Researcher: The target is a DUF177 domain-containing protein from Helicobacter, possibly a single domain of it: MRIEFRKITEKPKQIHLIYDNKQSEIMLENEYIELQGEIMRQDSKLVIFRGSIKGNLELICSLSGNEFDAKIDESLVLYFSDGIWESQSQSKAINSLDVIEFFDGFIDFDFVLTSELESIRLDYNIKE

The starting binder is a nanobody: QVQLQESGGGLVQAGGSLRLSCAASGYTLSDRAMGWYRQAPGKEREFVAAIITSDITAYADSVKGRFTISRDNAKNTVYLQMNSLKPEDTAVYYCAAADPYDYVFDYWGQGTQVTVSS

Folding the sequences together gives this model.
């Protein structure tokens, strides 16, 4: 799943996509991630996504070691750069470690969502 | 040439129901993500409900259990059944369709007003 940088303007556009077992070999049949929000251009190279990540994932409880089904529902803000992002003095809230760089003119949401899934799975998770 | 037209809005008392319709012309809706968004005066447009695939629906937390999105492919129409309406549901409701190639909601209707009185 890919969105072209050149199609993104300063006017917010709504996006809504599902990442599940049909699109990813690392996901179980009952797992999914839903990404919903707005995408807009911040400057000539920088695009921001603001929205939420929701889903159902099978996680490992960090205390018991047992598998459990977890509902995910979190706010998400991501920054994408069309090429190398060089920090500007006026972009104080953003540094190069928080910006995802792409080099072929597209935002690759398969890469983005795989990275978010891995981050969630490696986090400290507790069944309640 | 793609046009989305909402209908079914109006004035209703709290606790009442309305069904919104979104008819498409110049375009087939059956393979697309379709959604409903709403905008109250002075607020940003917010997500309400979507059909992502033929079998997958999604809802904003504020409407879960009260609103149901559905599709009639024979009529090329998407519906939003709104039950147990609250004054907070007062807004202009917009139908939207995603471009099948880039997953961005690029097609929008002109909106229909829903007003919920106490």
């Amino acid at each position: 799943m890919r969105i072209e940088f050149r199609k993104i303007t300063e006017k917010p556009k709504q996006i809504h996509l599902i990442y599940d077992n049909k699109q990813s070999e690392i996901m179980l049949e009952n797992e999914y991630i839903e990404l919903q929000g707005e995408i807009m251009r911040q400057d000539s190279k920088l695009v921001i996504f603001r929205g939420s990540i929701k889903g159902n994932l099978e996680l490992i409880c960090s205390l018991s070691g047992n598998e459990f089904d977890a509902k995910i529902d979190e706010s998400l803000v991501l920054y994408f750069s069309d090429g190398i992002w060089e920090s500007q003095s006026q972009s104080k809230a953003i540094n190069s470690l928080d910006v995802i760089e792409f080099f072929d003119g597209f935002i690759d949401f398969d890469f983005v969502l795989t990275s978010e899934l891995e981050s969630i799975r490696l986090d400290y998770n507790i069944k309640e | 040439q793609v046009q989305l037209q909402e209908s079914g809005g109006g004035l209703v008392q709290a606790g009442g129901s309305l069904r919104l319709s979104c008819a498409a012309s110049g375009y087939t809706l059956s393979d697309r993500a379709m959604g409903w968004y709403r905008q109250a005066p002075g607020k940003e447009r917010e997500f309400v409900a979507a059909i992502i695939t033929s079998d997958i629906t999604a809802y904003a937390d504020s409407v879960k259990g009260r609103f149901t999105i559905s599709r009639d492919n024979a009529k090329n129409t998407v519906y939003l059944q709104m039950n147990s309406l609250k004054p907070e549901d007062t807004a202009v409701y917009y139908c939207a369709a995603a471009d099948p190639y880039d997953y961005v909601f690029d097609y929008w209707g002109q909106g229909t007003q829903v007003t919920v009185s106490s």

Where do they meet?

Modeller: Mostly along the target's strands, around Lys13 to Ile18. The binder's CDR3 lies against this stretch, flanked by CDR2 and framework residues. All structures and binding changes here are computed predictions rather than observations. Numbering runs sequentially along each chain, without an antibody scheme.

Researcher: The binder's Phe105 rests against target Gln14 and His16, with a backbone hydrogen bond to Gln14. Does binding survive Phe105 to Ser intact?

Modeller: No, it is predicted to weaken greatly. No reliable bound arrangement emerges, which suggests that serine is too small or polar to replace the ring.

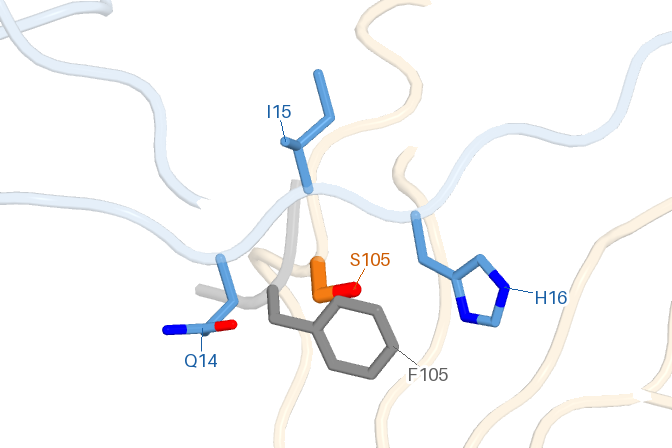
Phe105 to Ser beside target Gln14, Ile15 and His16, with the old side chain gray, the new one orange and target residues blue. Dashes in these pictures mark polar contacts in a single prediction; only those that persist from model to model count as bonds in the text.

Researcher: With Phe105 to Glu instead, is binding tightened or loosened?

Modeller: Much loosened, by the look of the prediction, and again the binder cannot be placed with confidence. Glutamate is longer, but its charge probably suits this packed position poorly. The starting design remains the running best.

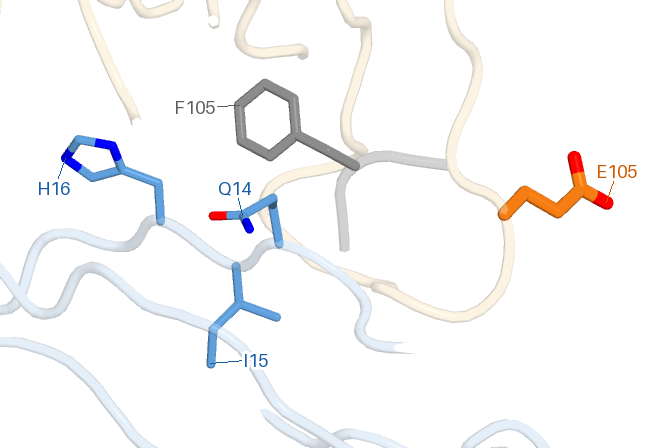
Phe105 to Glu, laid onto the earlier design's pose, with target Gln14, Ile15 and His16.

Researcher: Ala58 in CDR2 only grazes target His16 and Glu34. Following Ala58 to Ser, how does the binder compare with the running best?

Modeller: It is predicted to bind better. Ser58 hydrogen bonds to Glu34, so the gain likely comes from a small hydroxyl reaching a nearby carboxylate. This mutation is carried forward.

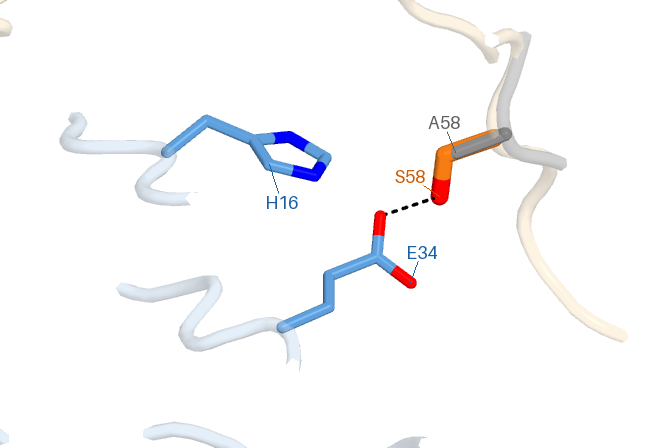
Ala58 to Ser, with target His16 and Glu34.

Researcher: The next design combines Ile52 to Leu and Thr57 to Ile in CDR2 with Ala98 to Ser in CDR3. Only Ile52 has steady target contacts, with His16 and Ile18. Is the combination likely to harm binding?

Modeller: No, it is predicted to help, and it becomes the running best. Leu52 keeps the same partners, while Ile57 and Ser98 make no lasting contact. Elsewhere, binder Tyr103 gains a backbone hydrogen bond with target His16, though Phe105 stops packing against His16 and binder Asp102 loses its salt bridge to target Lys7. CDR3 may have settled differently, but no single mutation can take the credit.

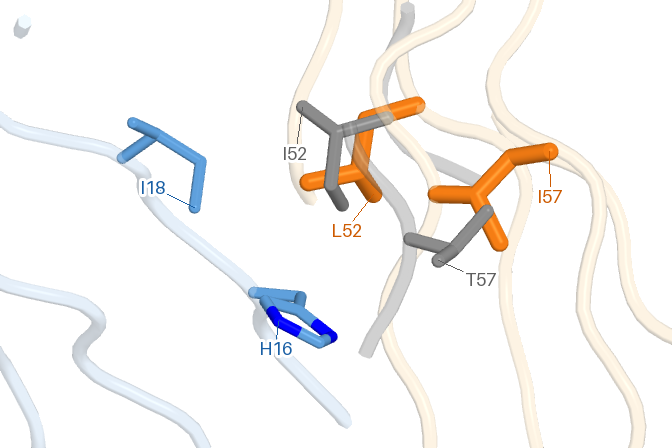
Ile52 to Leu and Thr57 to Ile, with target His16 and Ile18.

Researcher: Binder Ala50 brushes target His16, Val104 sits against target Ile3, Lys13 and Ile15, and Phe105 still holds Gln14. Does binding survive Ala50 to Ser, Val104 to Ile and Phe105 to Gln together?

Modeller: No, predicted binding weakens sharply, leaving no trustworthy pose. Given the earlier designs, losing Phe105 is a plausible cause, though the other mutations may contribute.

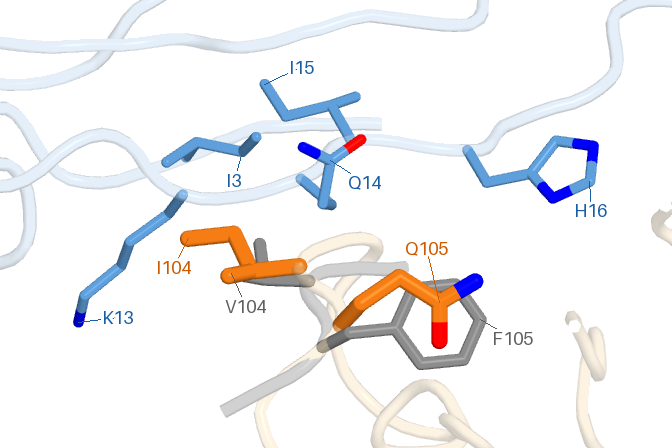
Val104 to Ile and Phe105 to Gln, with target Ile3 and Lys13 through His16.

Researcher: Binder Ser54 and Asp99 have no stable target partners. Tyr103 packs against target Met1, Ile3 and Leu17 and hydrogen bonds to the backbones of Arg2 and His16. With Ser54 to Gly, Asp99 to Glu and Tyr103 to Asn, is binding tightened or loosened?

Modeller: Greatly loosened, as modelled. Asn103 keeps the His16 backbone bond and the Leu17 contact but no longer reaches Met1, Arg2 or Ile3. Gly54 and Glu99 remain unengaged, so suspicion falls on the missing ring, although this design does not isolate it.

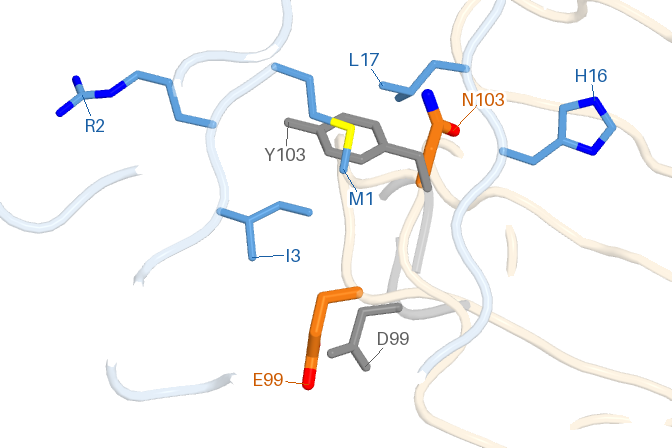
Tyr103 to Asn and Asp99 to Glu, with target Met1, Arg2, Ile3, His16 and Leu17.

Researcher: Back to binder Val104, among target Ile3, Lys13 and Ile15. Following Val104 to Trp, how does the design compare with the running best?

Modeller: Its computed binding is far worse. Tryptophan keeps those contacts and adds target Lys7 and Ile8, yet the salt bridge from framework Asp61 to target Lys54 disappears. The bulky ring may shift the whole binder, so touching more residues need not mean fitting better.

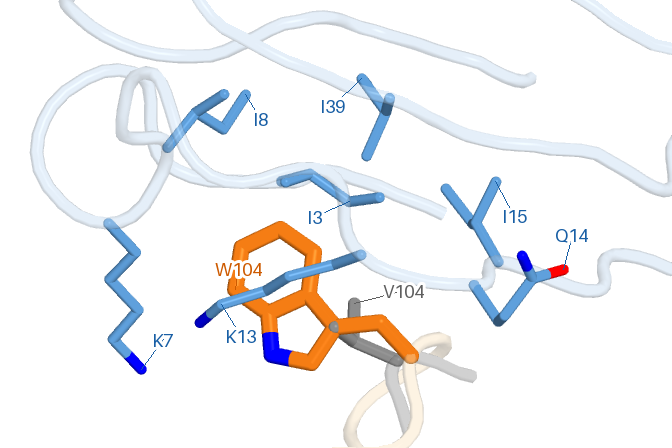
Val104 to Trp, with target residues including Ile3, Lys7, Ile8, Lys13 and Ile15.

Researcher: Thr53 in CDR2 makes no consistent contact with the target. Is Thr53 to Val likely to be harmful?

Modeller: No, it is predicted to be about neutral. Valine is similar in size and also finds no partner, which probably explains the indifference. The running best keeps Thr53.

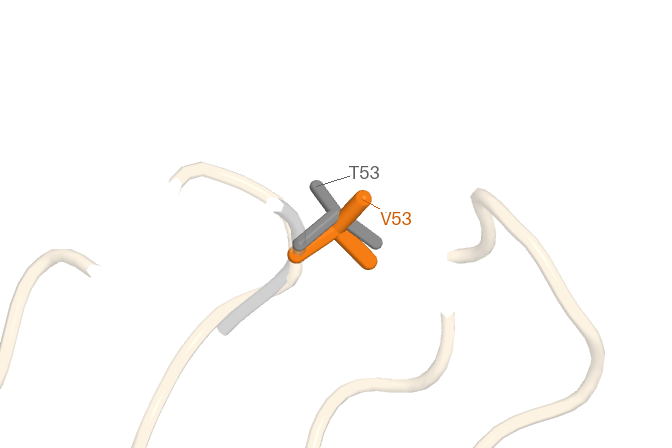
Thr53 to Val, with no target residue near enough to be drawn.

Researcher: Does binding survive Phe105 to Asn, which replaces the ring lying against target Gln14?

Modeller: No, it is expected to weaken severely, and there is no dependable pose to inspect. A short polar amide presumably cannot supply the ring's broad packing surface.

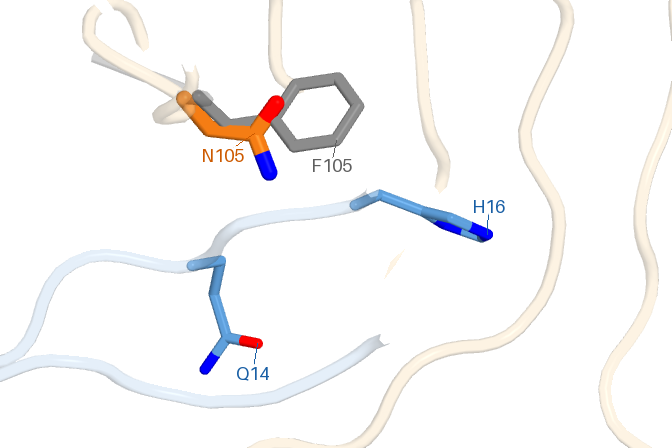
Phe105 to Asn, laid onto the earlier design's pose, with target Gln14 and His16.

Researcher: Binder Tyr103 reaches target Met1 through Ile3, as well as His16 and Leu17. With Tyr103 to Asn alone, is binding tightened or loosened?

Modeller: Loosened a great deal, in the prediction. Again only the His16 backbone bond and Leu17 packing remain, and a restored salt bridge from binder Asp102 to target Lys7 does not compensate. This mutation is enough for a large loss, likely because asparagine cannot span the gap to the target's first residues.

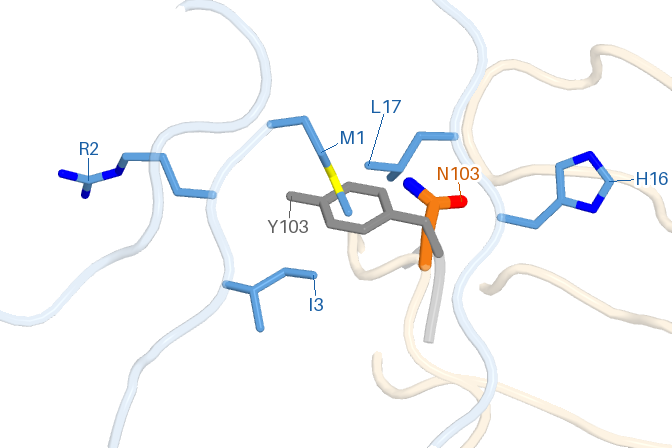
Tyr103 to Asn, with target Met1, Arg2, Ile3, His16 and Leu17.

Researcher: Binder Leu52 leans on target His16 and Ile18. Following Leu52 to Gln, how does binding compare with the running best?

Modeller: It is predicted to be worse. Gln52 still touches Ile18 and trades packing against His16 for a hydrogen bond to its backbone, while binder Asp99 gains a salt bridge to target Lys7. Those bonds may not repay the cost of taking an amide out of water. Leu52 stays.

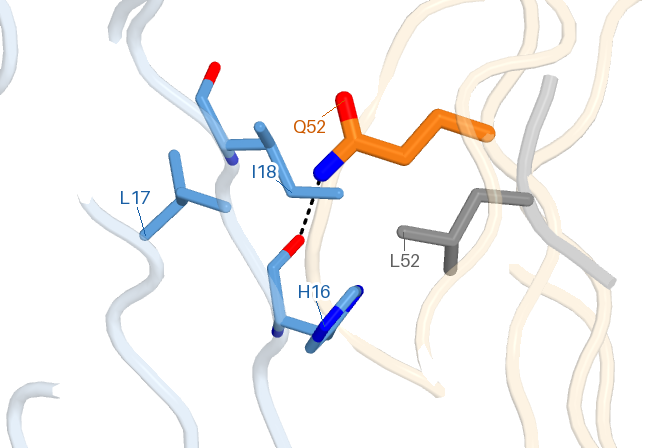
Leu52 to Gln, with target His16, Leu17 and Ile18.

Researcher: Phe105 to Ser comes up again, now in the running best, where the ring packs only against target Gln14. Is it likely to be harmful here?

Modeller: Yes, very harmful according to the prediction, with no convincing placement of the binder. The mutations kept so far apparently do not make that packing dispensable.

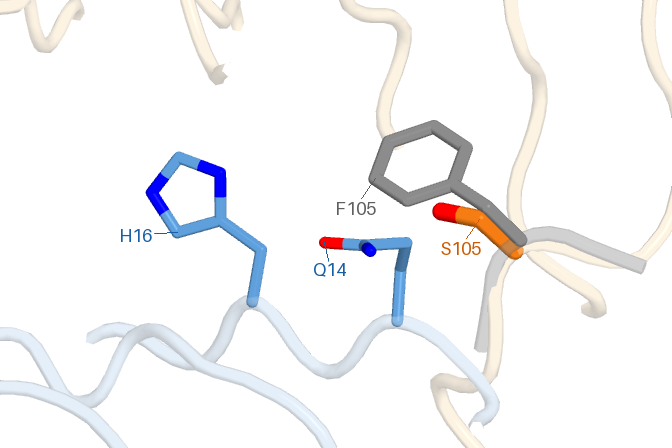
Phe105 to Ser, with target Gln14 and His16.

Researcher: Ile56 in CDR2 contacts target Ile18. Does binding survive Ile56 to Ser intact?

Modeller: Yes, and it is predicted to improve, making this the running best. Ser56 only skims target Ile18, Asp20 and Lys22. Meanwhile, binder Asp99 and Asp102 both gain salt bridges to target Lys7, and framework Glu44 no longer sits near the like-charged target Glu38. A small polar residue may suit this charged edge, though its contacts do not explain the distant changes.

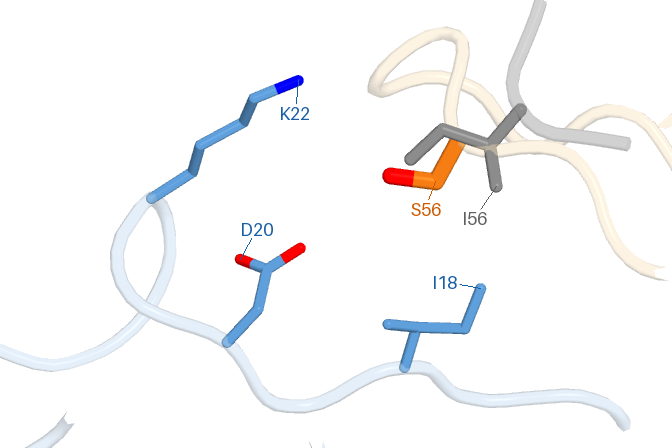
Ile56 to Ser, with target Ile18, Asp20 and Lys22.

Researcher: In this binder, Leu52 touches target His16 and Ile18, Ser58 bonds to Glu34, and Tyr103 meets Met1, Leu17 and the His16 backbone. With Leu52 to Val, Ser58 to His and Tyr103 to Phe, is binding tightened or loosened?

Modeller: Strongly loosened, by the look of the model. Val52 keeps its partners, and Phe103 adds target Ile3, Ile15 and Phe109. His58 lies against Ile18 and Glu34 without the hydrogen bond. Binder Asp99 and Asp102 lose Lys7, and Glu44 is back near target Glu38. The polar losses may outweigh the extra packing, but the blame cannot be pinned on one mutation.

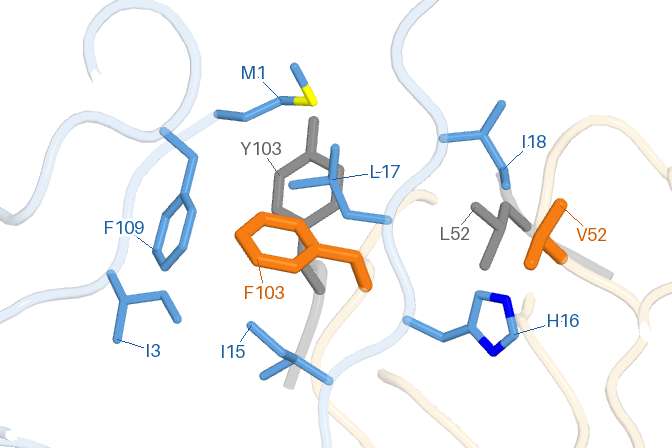
Tyr103 to Phe and Leu52 to Val, with target Met1, Ile3, Ile15 through Ile18, and Phe109.

Researcher: Binder Phe105 still packs against target Gln14 and bonds to its backbone. Following Phe105 to Leu, how does the design compare with the running best?

Modeller: It is predicted to bind worse, though the loss is smaller than with the polar replacements. Leucine preserves both interactions with Gln14, and binder Ala50 and Leu52 gain packing against target His16 and Leu17, respectively. A hydrophobic side chain seems enough to hold the pose, while the flat ring probably fits better.

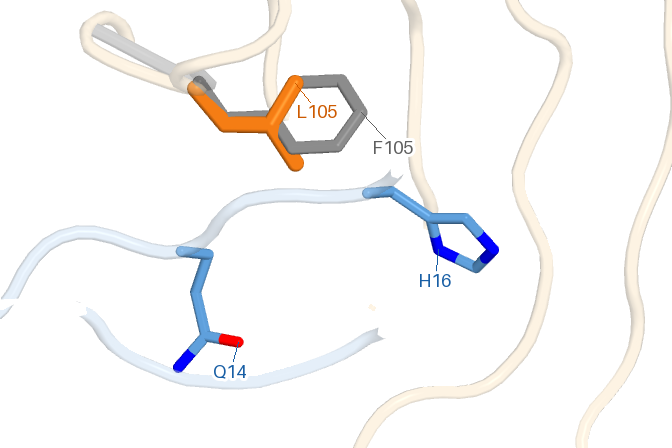
Phe105 to Leu, with target Gln14 and His16.

Researcher: Which design is best overall?

Modeller: The one carrying Ile52 to Leu, Ile56 to Ser, Thr57 to Ile, Ala58 to Ser and Ala98 to Ser: QVQLQESGGGLVQAGGSLRLSCAASGYTLSDRAMGWYRQAPGKEREFVAAILTSDSISYADSVKGRFTISRDNAKNTVYLQMNSLKPEDTAVYYCAASDPYDYVFDYWGQGTQVTVSS

It is predicted to bind far better than the start, with a confidently modelled interface.

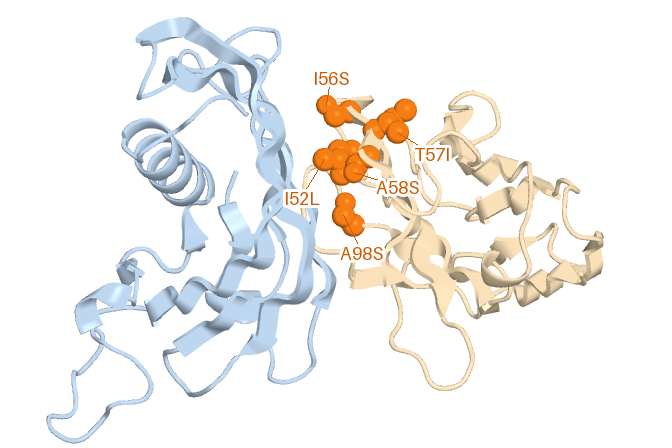
The final complex, with the target pale blue, the binder pale orange and side chains that differ from the start as orange spheres.

Researcher: What does this target want from a binder?

Modeller: The predictions favor a CDR3 that pairs its backbone with target Gln14 and His16 and presents Tyr103, a compact hydrophobic Val104 and an aromatic Phe105. Around that core, binder Asp99, Asp102 and Asp106 meet target Lys7, with Asp106 also reaching Lys13. Framework Tyr37, Phe47 and Trp108 add packing and Asp61 a salt bridge, though none of these four is varied.

In CDR2, the predictions favor a hydrophobic residue such as leucine at 52, a small polar one at 56, and a small hydrogen bond donor at 58 facing target Glu34. They argue against polar replacements at 105, asparagine at 103, tryptophan's bulk at 104, and extra packing that comes at the expense of salt bridges.